# Replacements in a minibinder against ribosome-binding factor A

The starting design was a 90-residue minibinder whose three helices were modelled against ribosome-binding factor A, a bacterial protein that helps the small ribosomal subunit mature. Nothing was measured in a laboratory: structures and outcomes alike came from computational prediction.

Target sequence: MKSINLQRTESLLMELIPQALSNLDDERINSLPITGVNCKNGKYDAIVYFDGSDFDKDEIKAIISLLNRANGRIKSDVLASTSWYKCPNFTFVNDTSLEKSKHIEDLFAQIKKTKSSEE

Starting design: QDKIEQLERLMRIVNDAPEELQQELDILLKRTGRRYARELERQAERQGRGGRRLRRQREQVFQILREANRQRQIRLQVIRQRRRLRRARQ

Binder helix 1 set L10 and I13 against the target's C-terminal helix, at F108 and I111. Helix 2 met the same hydrophobic surface through L25, I27 and L28, and directed R31, R34, R35 and R38 toward the target loops around S31 and D54. Helix 3 ran from target E27 past S22 and Q19 to E15, with salt bridges at both ends. This design was the first running best, and each mutant was built on and compared with the running best of the time.

## Q23Y

After Q23Y, the binder was predicted to hold the target more loosely than the running best did. Q23, in binder helix 2, had rested against target M14. The mutant could not be placed reliably, so a poor fit of the bulky ring remained only a possible explanation.

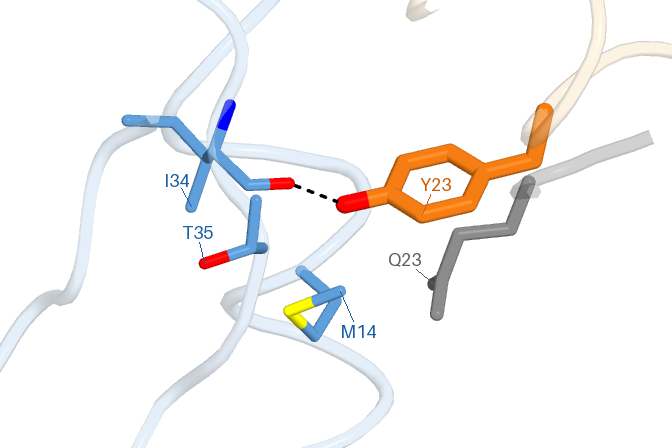
Q23Y beside target M14, I34 and T35, with the old side chain in gray, the new one in orange and target residues in blue. These views use one predicted model apiece and draw its polar contacts as dashes; some don't hold up in repeat predictions, and the text doesn't count them.

## F62Y

The F62Y mutant underperformed the running best in modelled binding. Either ring in binder helix 3 lay against target E27, and binder R34 gained a contact with target F55. The contacts did not reveal why the added hydroxyl was unfavorable.

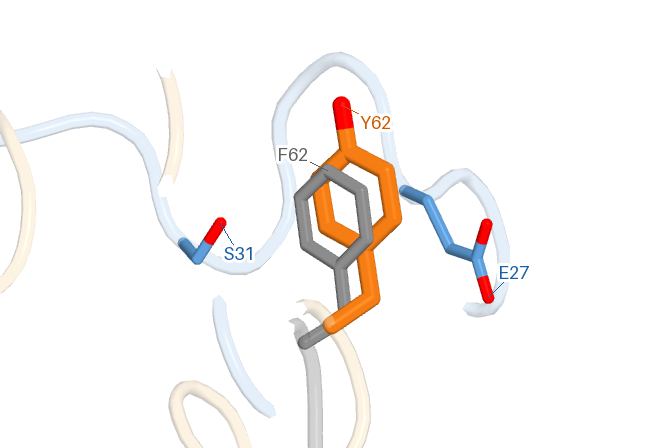
F62Y with target E27 and S31.

## I27L

The binder bearing I27L was expected to stick to the target worse than the running best. I27, in helix 2, had touched both target T35 and I104, which lie far apart in sequence. The mutant's placement was uncertain, but because leucine differs only in its branching, the result suggested that shape mattered at this junction.

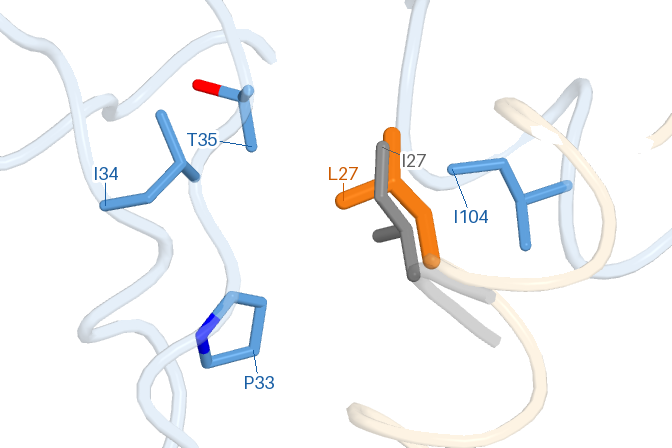
I27L with target P33, I34, T35 and I104.

## K30M

The computed effect of K30M on binding, judged against the running best, was a reduction. Methionine preserved the contact between helix 2 and target P33, but removed a positive charge. Elsewhere, binder Q23 moved from target M14 to the T35 backbone, while binder R31 and L65 lost target E105 and S31, respectively. No single change stood out as the cause.

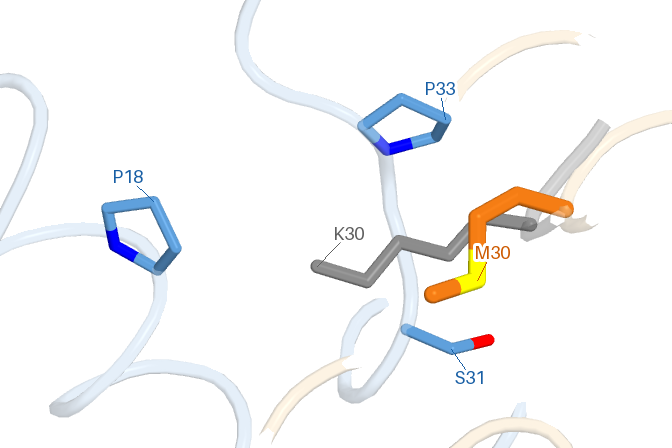
K30M with target P18, S31 and P33.

## F62T

With F62T, the binder's predicted hold on the target was looser than that of the running best. The short threonine scarcely reached target E27, which the ring had covered. Binder R31 lost its salt bridge to target E105, and new contacts from binder R34 and R72 did not rescue the mutant. Together with F62Y, this suggested a preference for a large, nonpolar side chain here.

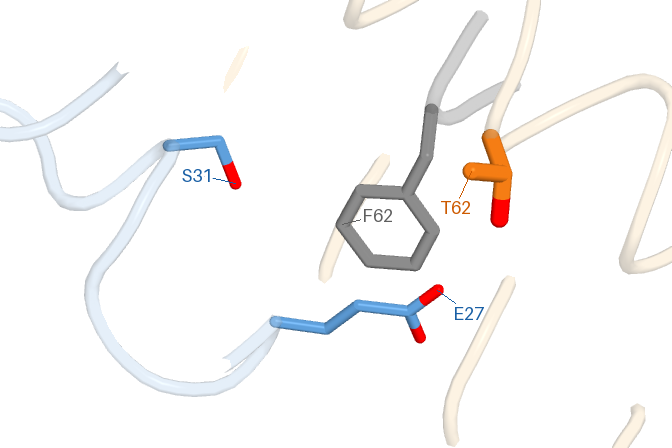
F62T with target E27 and S31.

## Q77A

The Q77A mutant outperformed the running best in predicted binding, and the replacement was carried forward. Neither residue at this helix 3 position touched the target consistently, and the salt bridge from binder R31 to target E105 was lost, so the contacts did not explain the gain. Alanine favors helices and may have steadied this one.

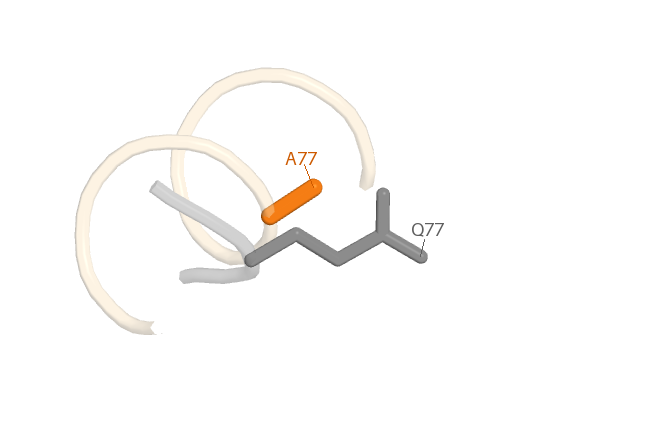
Q77A, with no target residue near enough to be drawn.

## L10I

The binder bearing L10I was predicted to adhere less well than the running best. Both side chains reached from helix 1 to target F108, leaving no lost contact to blame. Isoleucine branches close to the backbone and may have suited the helix or the aromatic surface less well.

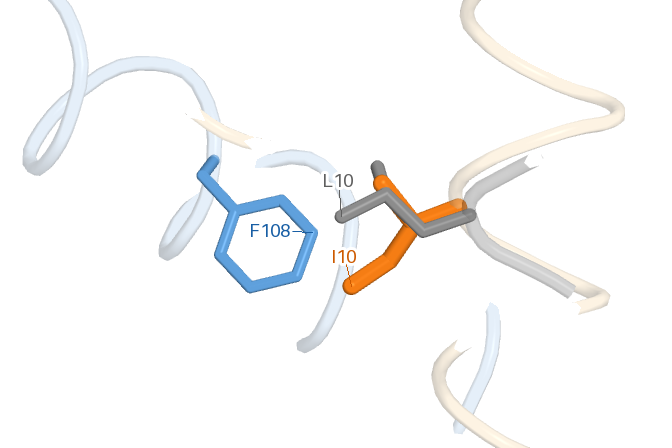
L10I with target F108.

## R34K

The effect of R34K was a large reduction in computed binding relative to the running best. From helix 2, R34 had formed hydrogen bonds to target S31 and the backbone of E27 and R28, while lying along S31, L32 and P33. No dependable arrangement emerged for the mutant. Since lysine kept the charge, this loop probably needed the reach and multiple hydrogen-bond donors of arginine's guanidinium group.

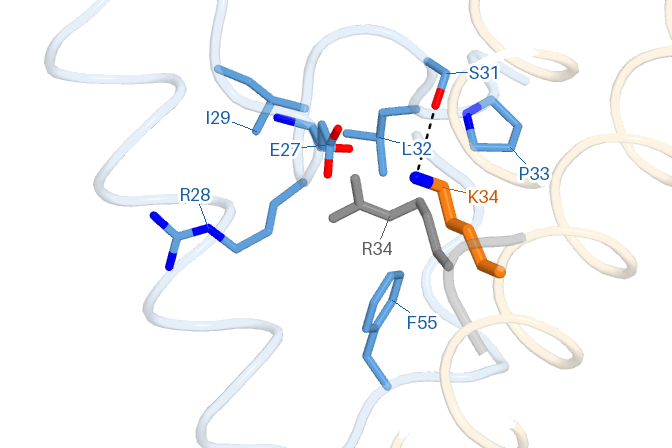
R34K with target E27, R28, I29, S31, L32, P33 and F55.

## K30H and R80M

After K30H and R80M, the binder was expected to hold on far more loosely than the running best did. Binder K30 had leaned on target S31 and P33, and R80, in helix 3, had formed a salt bridge with target E15. The mutant's position could not be settled, nor could the loss be divided between the replacements.

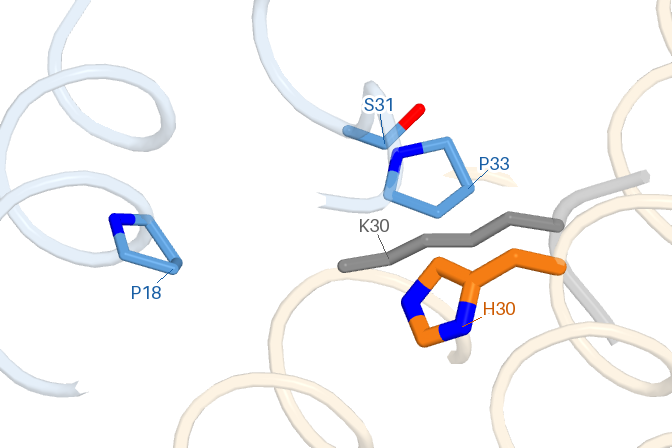
K30H with target P18, S31 and P33.

## R58W

The R58W mutant fell far below the running best in modelled binding. R58, in helix 3, had paired with the negative charge of target E27, which neutral tryptophan cannot do. Loss of that salt bridge or the added bulk was a plausible cause, although the new complex was too uncertain to inspect.

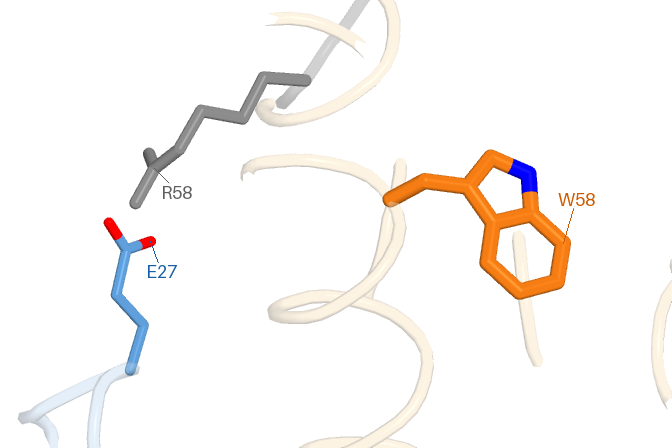
R58W near target E27, with the mutant laid onto the earlier design's pose.

## Q23M

The binder bearing Q23M stuck to the target worse than the running best in the prediction. Methionine still touched target M14, and binder R35 gained a salt bridge to target E105, so the contacts offered no clear cause. As tyrosine had also lost ground, glutamine's polar amide may have suited this site better than a more hydrophobic group.

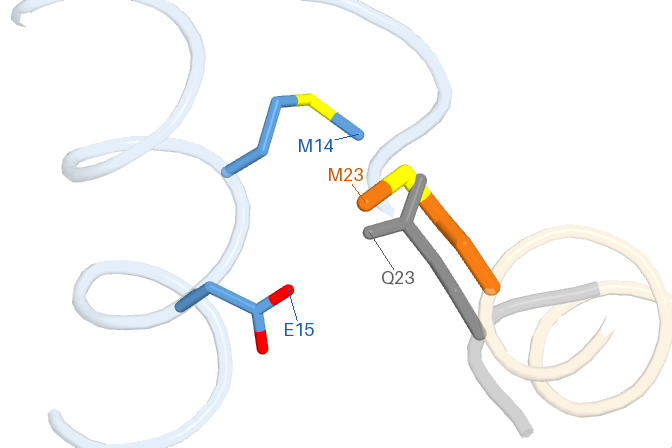
Q23M with target M14 and E15.

## R82I

Judged against the running best, R82I reduced predicted binding. Neither side chain at this helix 3 position had a stable target partner. Elsewhere, binder Q6 and R9 reached target K112 and K115, binder L25 left target L107, and binder E59 approached the like-charged target E27. The effect was presumably indirect, perhaps through the loss of positive charge.

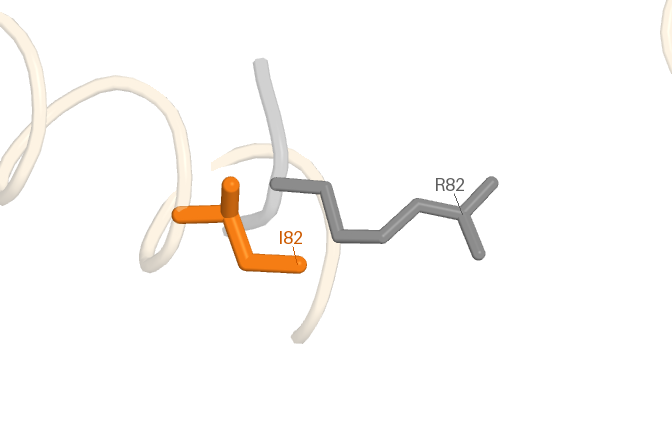
R82I, with no target residue near enough to be drawn.

## Q73N

After Q73N, the binder was predicted to hold the target far more tightly than the running best did, and N73 joined A77 in subsequent mutants. In helix 3, Q73 had touched target Q19 and formed hydrogen bonds to S22 and N23; asparagine kept only the S22 bond. However, binder N69 gained a hydrogen bond to the backbone of target N30, and binder R72 gained one to that of target E15. Shortening the side chain by a methylene group may have let the helix settle where these neighbors could engage.

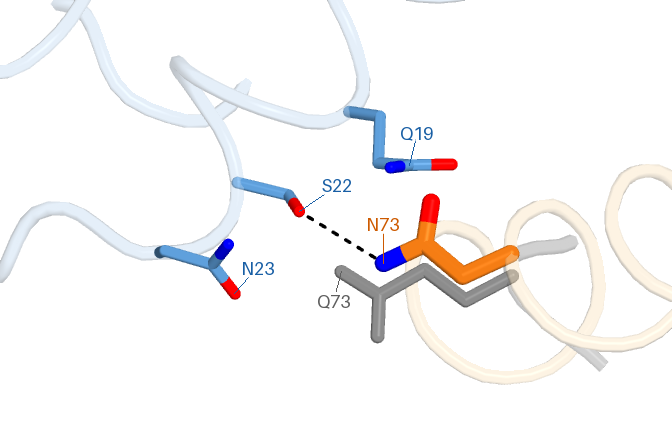
Q73N with target Q19, S22 and N23.

## R72Q

The R72Q mutant greatly underperformed the running best in computed binding. R72 had reached from helix 3 to hydrogen-bond with the backbone of target M14 and E15 and to rest against P18. Glutamine, shorter and uncharged, made no lasting contact, supporting the inference that arginine served as an anchor here.

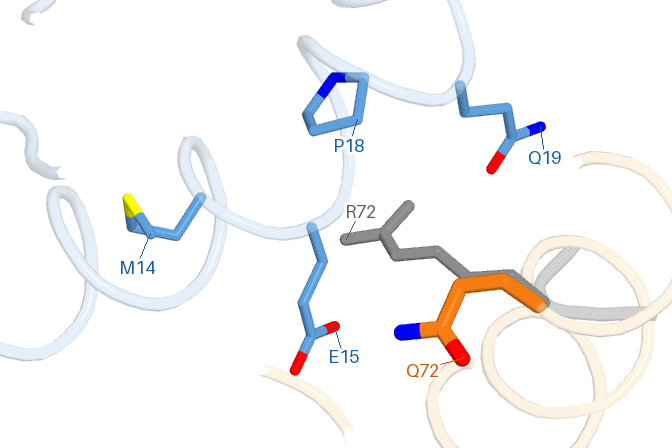
R72Q with target M14, E15, P18 and Q19.

## I13R and F62M

The binder bearing I13R and F62M was expected to stick about as well as the running best, and neither replacement was kept. In helix 1, I13 had only grazed target I111, whereas arginine lay against T114. Methionine maintained the contact with target E27, consistent with a need for nonpolar bulk at binder position 62. Further contacts formed along the target's C-terminal helix, but opposing effects of the two replacements could not be excluded.

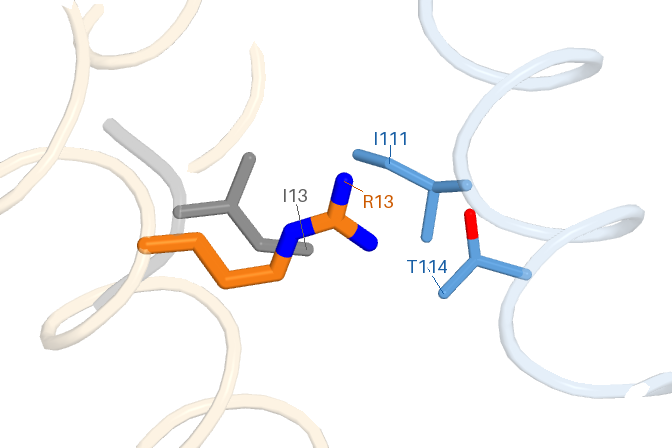
I13R with target I111 and T114.

## L28F

The modelled effect of L28F on binding was neutral, leaving the running best unchanged. Like leucine, phenylalanine extended from helix 2 to target I104 and F108. This hydrophobic surface apparently accommodated a larger side chain without rewarding it.

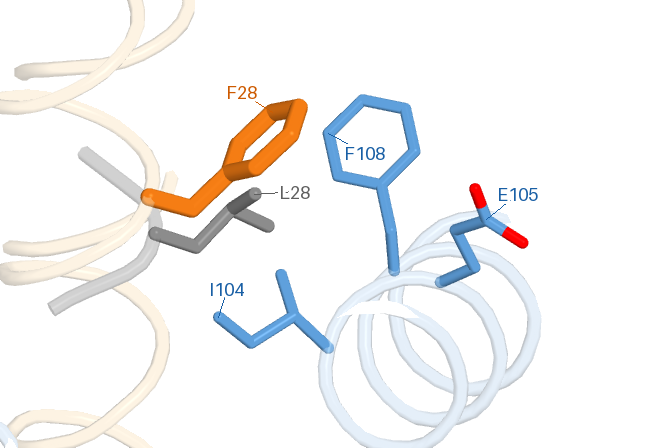
L28F with target I104, E105 and F108.

## R9V and L65I

After R9V and L65I, the predicted hold was about as tight as that of the running best, which was retained. In helix 1, R9 had lacked a steady partner, and valine only brushed target K115. In helix 3, isoleucine touched target S31 more lightly than L65 had, and binder N69 lost its bond to the target N30 backbone. That bond seemed dispensable, at least in this combination.

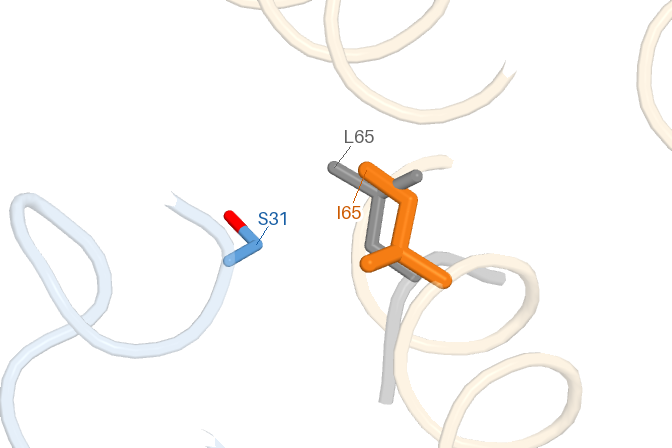
L65I with target S31.

## R31I and R80F

The mutant with R31I and R80F outperformed the running best in predicted binding, and both replacements were carried forward. Binder R31 had made a salt bridge to target D51 and a hydrogen bond to S101; isoleucine instead nestled against P33 and D51. Binder R80 had bonded to target E15 and Q19, whereas phenylalanine lay on L12 and L16. Meanwhile, the salt bridge with target D54 passed from binder R35 to R34.

Exposed salt bridges compete with water, so exchanging them for covered nonpolar surface may have been profitable. Neither replacement was tried alone, and the credit belonged to the pair.

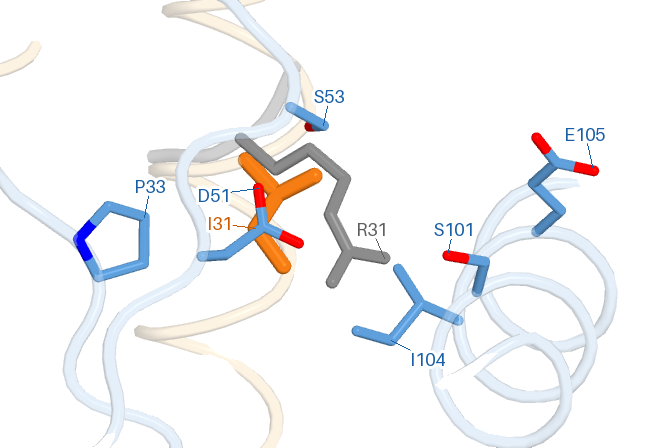
R31I with target P33, D51, S53, S101, I104 and E105.

## L28I

The binder bearing L28I was predicted to stick about as well as the running best, and leucine was retained. Isoleucine kept the contacts with target I104 and L107 but lost F108, while binder E59 moved away from target E27. Together with L28F, this suggested tolerance for differently shaped hydrophobic residues here.

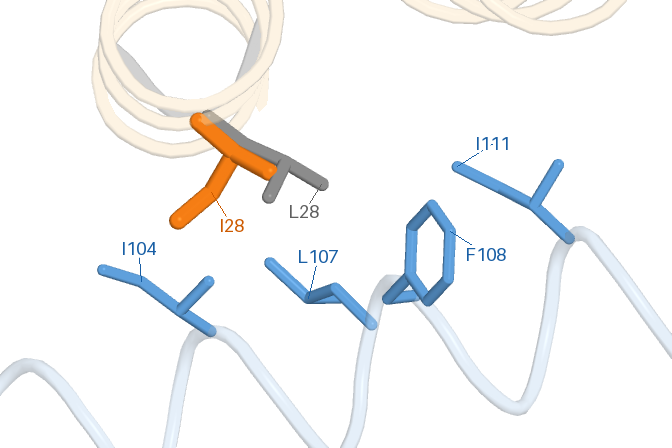
L28I with target I104, L107, F108 and I111.

## The design with R31I, Q73N, Q77A and R80F

The best design overall combined these four replacements. Its predicted binding was far better than that of the starting design, and its interface was modelled with confidence.

Final design: QDKIEQLERLMRIVNDAPEELQQELDILLKITGRRYARELERQAERQGRGGRRLRRQREQVFQILREANRQRNIRLAVIFQRRRLRRARQ

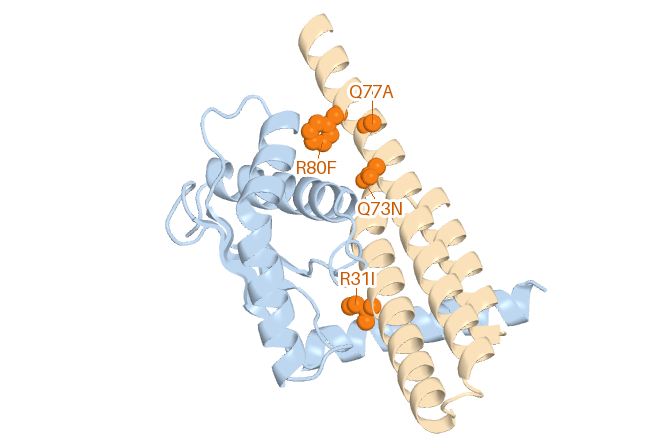
The whole final complex, with the target in pale blue, the binder in pale orange and the side chains that differ from the start as orange spheres.

## What the target wanted from a binder

The predictions favored arginine at three binder positions: R34 to hydrogen-bond with the target loop from E27 to S31, R58 to pair with target E27, and R72 to reach the backbone of target M14 and E15. The replacement tried at each was very costly, even when it preserved the charge. Opposite target S22, the shorter amide of binder N73 was strongly preferred to glutamine, and alanine was favored at binder position 77 despite having no steady contact.

Hydrophobic side chains were favored jointly at binder positions 31 and 80, facing target P33 and the L12 and L16 patch. Against the target's C-terminal helix, binder position 28 accepted leucine, isoleucine or phenylalanine, whereas L10 and I27 each did better than its isomer. Binder position 62 appeared to need nonpolar bulk.

The predictions argued against tyrosine or threonine at binder position 62, tyrosine or methionine in place of Q23, and the tested departures from K30 and R82. Added hydrophobicity was therefore no general remedy: the favored binder covered selected nonpolar patches while keeping its arginine anchors.